Editing a minibinder for Immunity protein 53

The target is Immunity protein 53 from Dysgonomonas, or possibly one domain of it.

Target sequence: MEFLKIKDYWTYQLPEWDNYEKEVFEKILSKLDYISIEGYIMAPEADIWKIEYKGHILRISNDLVHGCEIKTNDIDSLPLMEELIRKLPLE

Starting binder: RNYRYGRLNPRRRLRILKIILDGYIVFLDLFGKDDEEIIELKEEIIELGEEILEALEKELSEEIFEELMEKREEIHDKTDEIIDRNF

All structures and effects on binding described here are computed, not measured.

The first design combines Y5G and D77Y, and predicted binding is essentially unchanged. Position 5 has no stable contact either way. On helix 4, D77 grazes the target's H66, while tyrosine reaches its I6 and K7. Contacts elsewhere both form and break, and the starting binder remains the working design.

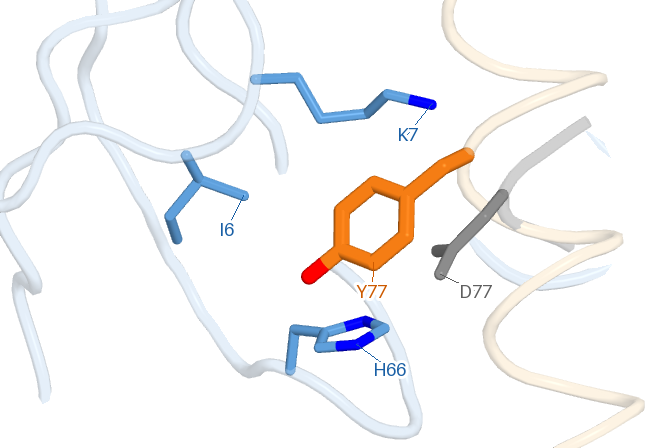
D77Y near target I6, K7 and H66, with the old side chain in gray, the new one in orange and target residues in blue. These views use one predicted model apiece and draw its polar contacts as dashes; the text counts only contacts that most of the models share.

Y24H, on helix 2, is predicted to bind more weakly. The tyrosine lies against target P44 and E45 and hydrogen-bonds to E45. A shorter ring may struggle to do both, but the variant's placement is too uncertain to tell.

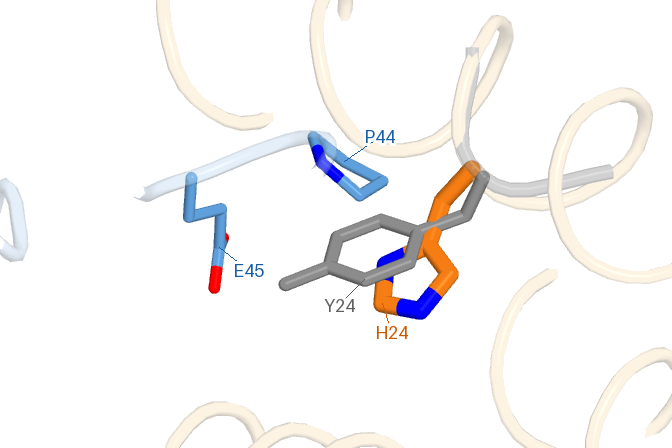
Y24H beside target P44 and E45.

R4K, on helix 1, makes little difference to predicted binding. Arginine hydrogen-bonds to the target's N62 and D18 backbone and leans on its L64, whereas lysine finds no lasting partner. Those contacts apparently add little, and the edit is not kept.

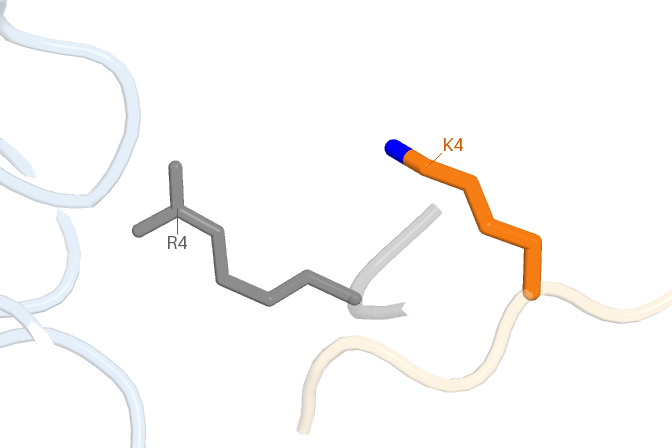
R4K, with the old binder overlaid on the new pose and no target residue near enough to draw.

Pairing Y24L with H76R brings a predicted loss. Leucine keeps the contact with target P44 but gives up E45. On helix 4, H76 sits against target E45, D63 and V65, hydrogen-bonding to D63; arginine instead forms salt bridges with E45 and D63. The charges match, yet the pair fares worse, and either edit could be responsible.

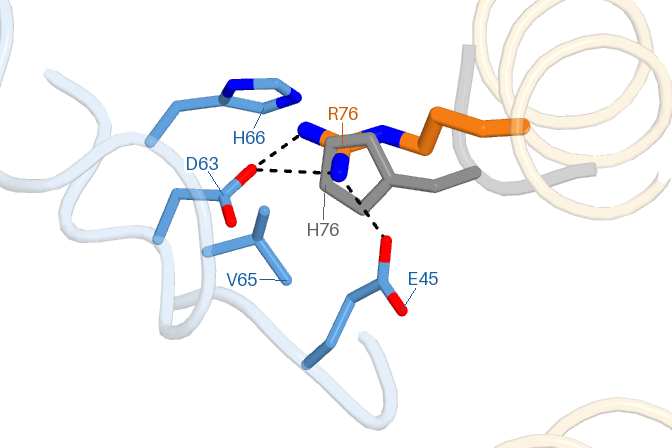
H76R among target E45, D63, V65 and H66.

With D77N and F87A, predicted binding is reduced. Position 77 only swaps a light touch on target H66 for one on K7. The binder's last residue, F87, covers the target's strand residues G39, Y40, I41 and K50, with backbone hydrogen bonds to K50 and R59. Alanine hardly reaches this surface, and the binder shifts. Lost packing is a plausible cause, though neither edit is tested alone.

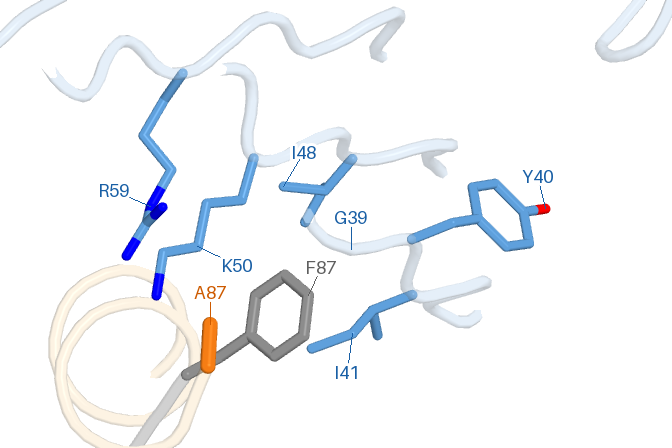
F87A with target G39, Y40, I41, I48, K50 and R59.

H76N is predicted to bind more weakly. Where histidine meets target E45, D63 and V65, asparagine just brushes E45. The binder moves, and its Y24 loses the hydrogen bond to target E45, suggesting that the histidine ring helps seat the helices.

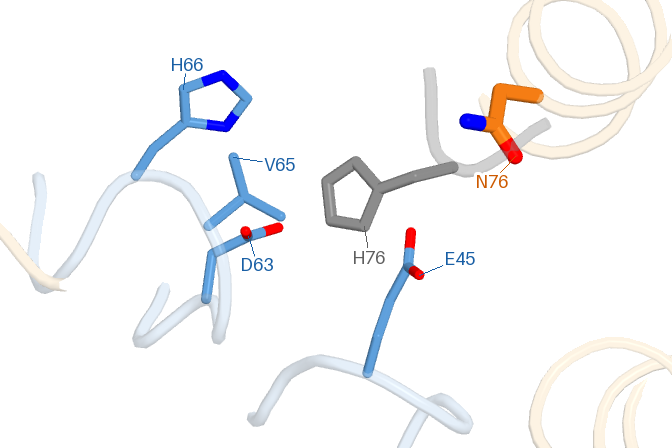
H76N near target E45, D63, V65 and H66.

F87L gives a predicted gain and becomes the working design. Leucine still covers target G39, Y40, I41 and K50, though the backbone hydrogen bonds go. Elsewhere, binder F31 meets target I41, binder Y5 meets target V65, and binder E73 hydrogen-bonds to target H66, while the binder's R4 and H76 shed some contacts. A smaller hydrophobic side chain may cover the patch while letting the rest settle better.

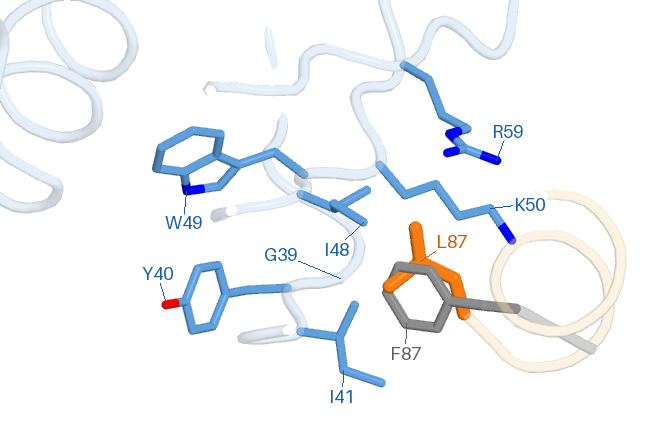
F87L against target G39, Y40, I41, I48, W49, K50 and R59.

Predicted binding is reduced by E73D, on helix 4. Glutamate rests on target H66 and hydrogen-bonds to it, but aspartate holds no consistent contact, and new contacts from binder R1 do not compensate. Since the charge is the same, reach probably matters here.

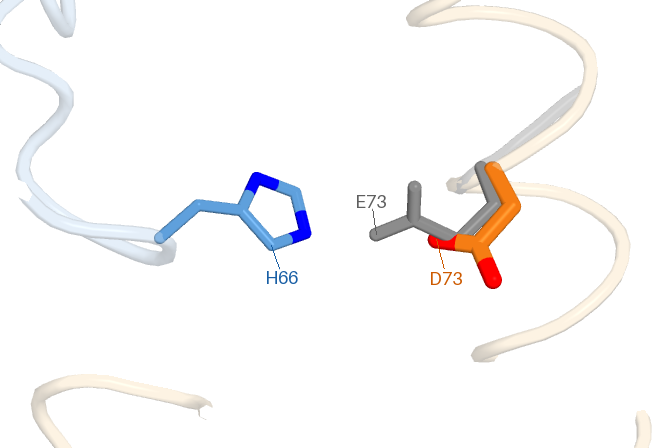
E73D beside target H66.

Y24M with L87W produces a large predicted loss. Methionine stays against target P44 and E45 but lacks tyrosine's hydrogen-bonding hydroxyl. Tryptophan keeps leucine's partners and adds target I48, W49 and R59, while the binder's F31 and I83 lose their contacts with target I41 and I48, respectively. The bulky ring may displace its neighbours, though its effect cannot be separated from that of Y24M.

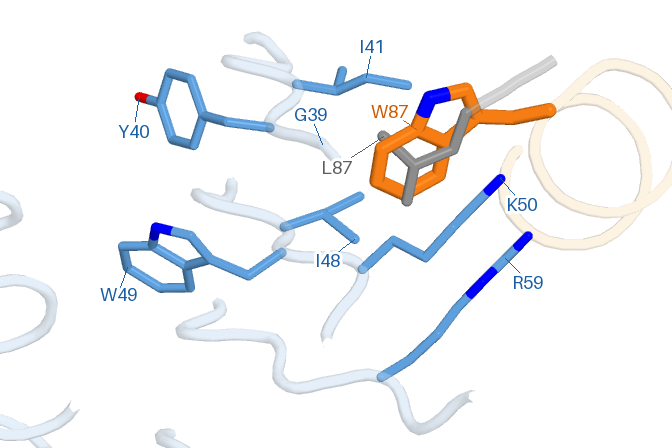
L87W with target G39, Y40, I41, I48, W49, K50 and R59.

The design with R1V and R72Y is predicted to bind much more tightly, and both edits join F87L in the working design. R1 has no regular partner, whereas V1 makes a backbone-to-backbone hydrogen bond with target H66. Next door, binder N2 pairs its backbone with target V65 and nestles against L64 and V65. Position 72 trades a salt bridge with target E45 for glancing contact with E45, V65 and H66. The gain may come from the binder's N-terminus lining up along this target loop, but either edit could enable that.

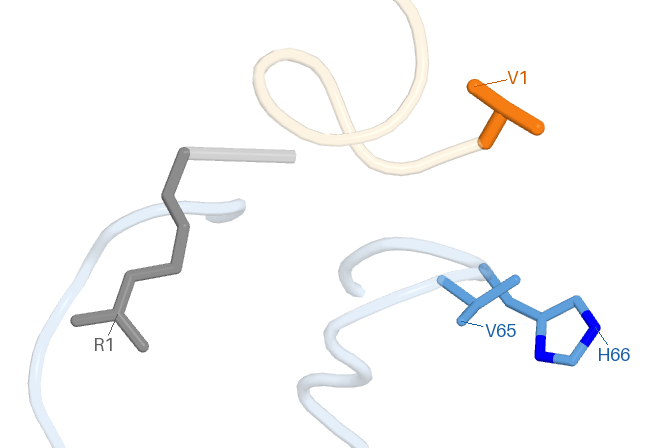
R1V by target V65 and H66, with the old binder overlaid on the new pose.

Together, K58G and E73D give a predicted loss. Position 58, in a binder loop, makes no stable contact before or after. This time D73 keeps the hydrogen bond to target H66 but no longer rests against it. That fits a need for glutamate's length, although a more flexible loop could also contribute.

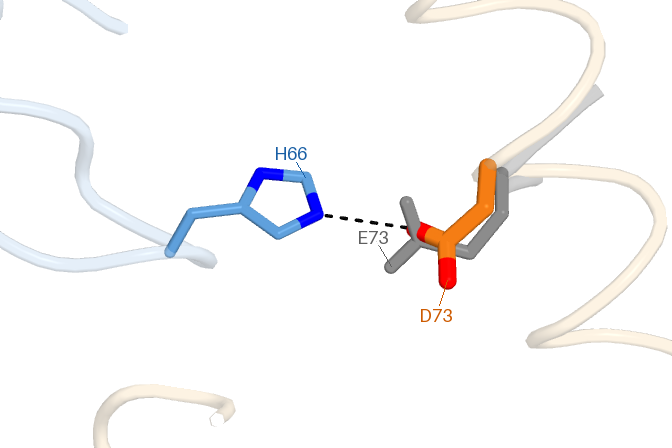
E73D and target H66.

For R13F with E62K, predicted binding is reduced. Neither original residue engages the target; the new phenylalanine skims target V65, and the lysine finds no partner. Binder N2 loses its hold on target L64 and V65, and binder R4 takes over the backbone pairing with V65. This altered alignment may be less favorable.

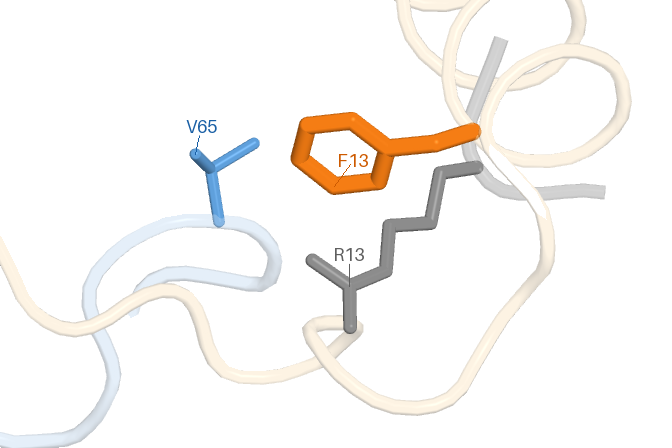
R13F near target V65.

I20K, on helix 2, is predicted to bind much more weakly. Isoleucine simply lies against target E45. Lysine keeps that contact, reaches target V65, hydrogen-bonds to the P44 backbone and forms a salt bridge with D63, but binder N2 comes away from target L64 and V65. Partly burying a charge and disturbing the N-terminus may cost more than the new bonds return.

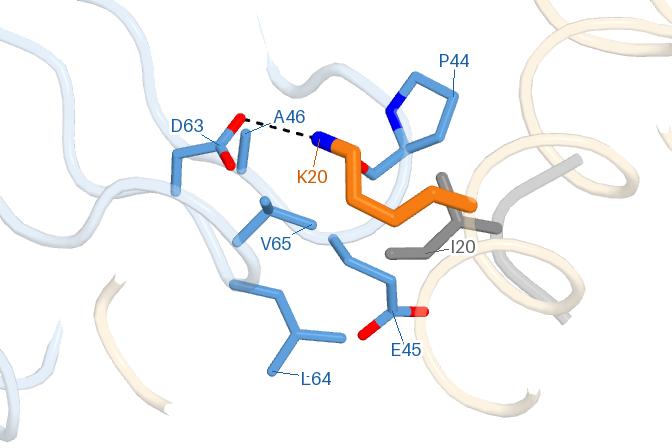
I20K among target P44, E45, A46, D63, L64 and V65.

A predicted loss follows F27L, also on helix 2. Phenylalanine spans target I41, A43 and P44, while leucine reaches only A43. The swap that helps at position 87 seems here to leave a nonpolar surface poorly covered.

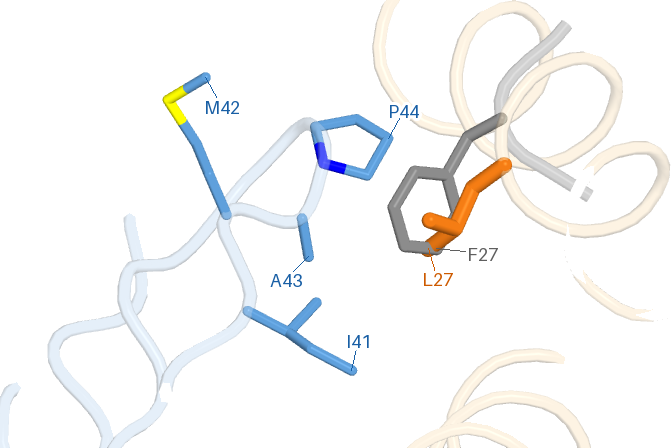
F27L with target I41, M42, A43 and P44.

D34E with E62K leaves predicted binding about the same, so the working design stands. Neither position holds a contact with the target, before or after. E62K being tolerated here points to R13F as the likelier cause of the earlier loss.

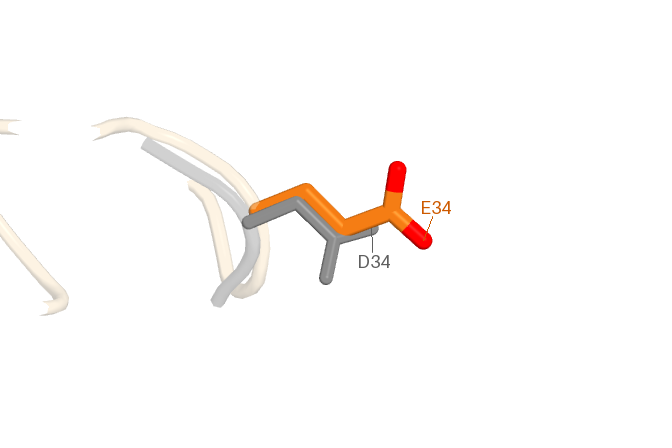
D34E, with no target residue near enough to draw.

Combining I20R and Y24M greatly reduces predicted binding. The original side chains both lie against target E45, with tyrosine also hydrogen-bonding to it and touching P44. The variant cannot be placed reliably, so its contacts offer no explanation, though the result agrees with earlier edits at both positions.

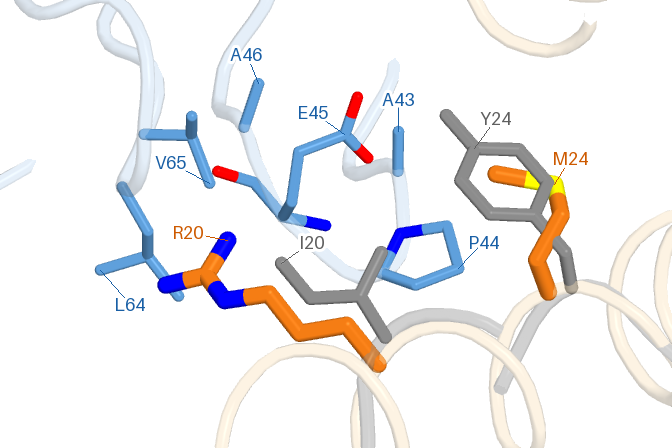
I20R and Y24M overlaid on the earlier design's pose, near target A43, P44, E45, A46, L64 and V65.

The best design carries R1V, R72Y and F87L. It is predicted to bind much more tightly than the starting binder, with a confidently modelled interface.

Final binder: VNYRYGRLNPRRRLRILKIILDGYIVFLDLFGKDDEEIIELKEEIIELGEEILEALEKELSEEIFEELMEKYEEIHDKTDEIIDRNL

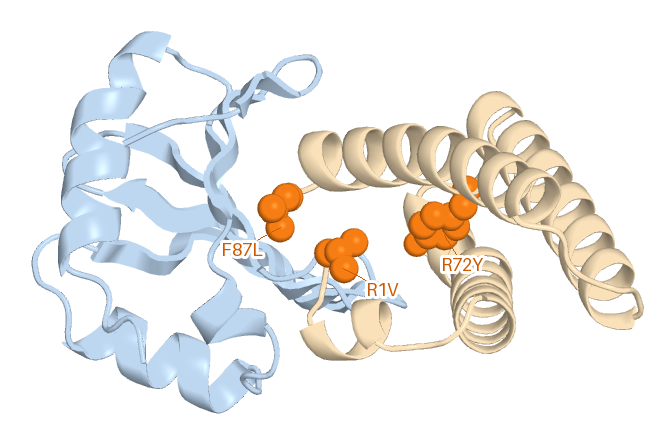
The final complex, with the target pale blue, the binder pale orange and side chains that differ from the start as orange spheres.

Against this target, the predictions favor a binder whose N-terminus pairs, backbone to backbone, with the target loop at V65 and H66, as seen with V1 and Y72 together. On the binder's helix 2, they favor nonpolar I20 against target E45, a tyrosine at 24 that can both pack and hydrogen-bond, and the broad ring of F27 over target I41, A43 and P44. On helix 4, they favor histidine at 76 and a glutamate at 73 long enough to rest on target H66. Binder D80 and D84 form salt bridges with target K71 and R59, and binder I83 meets target I41 and I48, though no edit tests these. Position 87 does best with a medium-sized hydrophobic side chain, leucine.

The predictions argue against a positive charge at binder position 20, replacing Y24, or shrinking positions 27, 73 and 76. Less certainly, since they come from paired edits, they also disfavor phenylalanine at 13, arginine at 76, and alanine or tryptophan at 87. Extra contacts and matched charges are not enough: the favored side chains appear to fit their own patch without unseating the rest of the binder.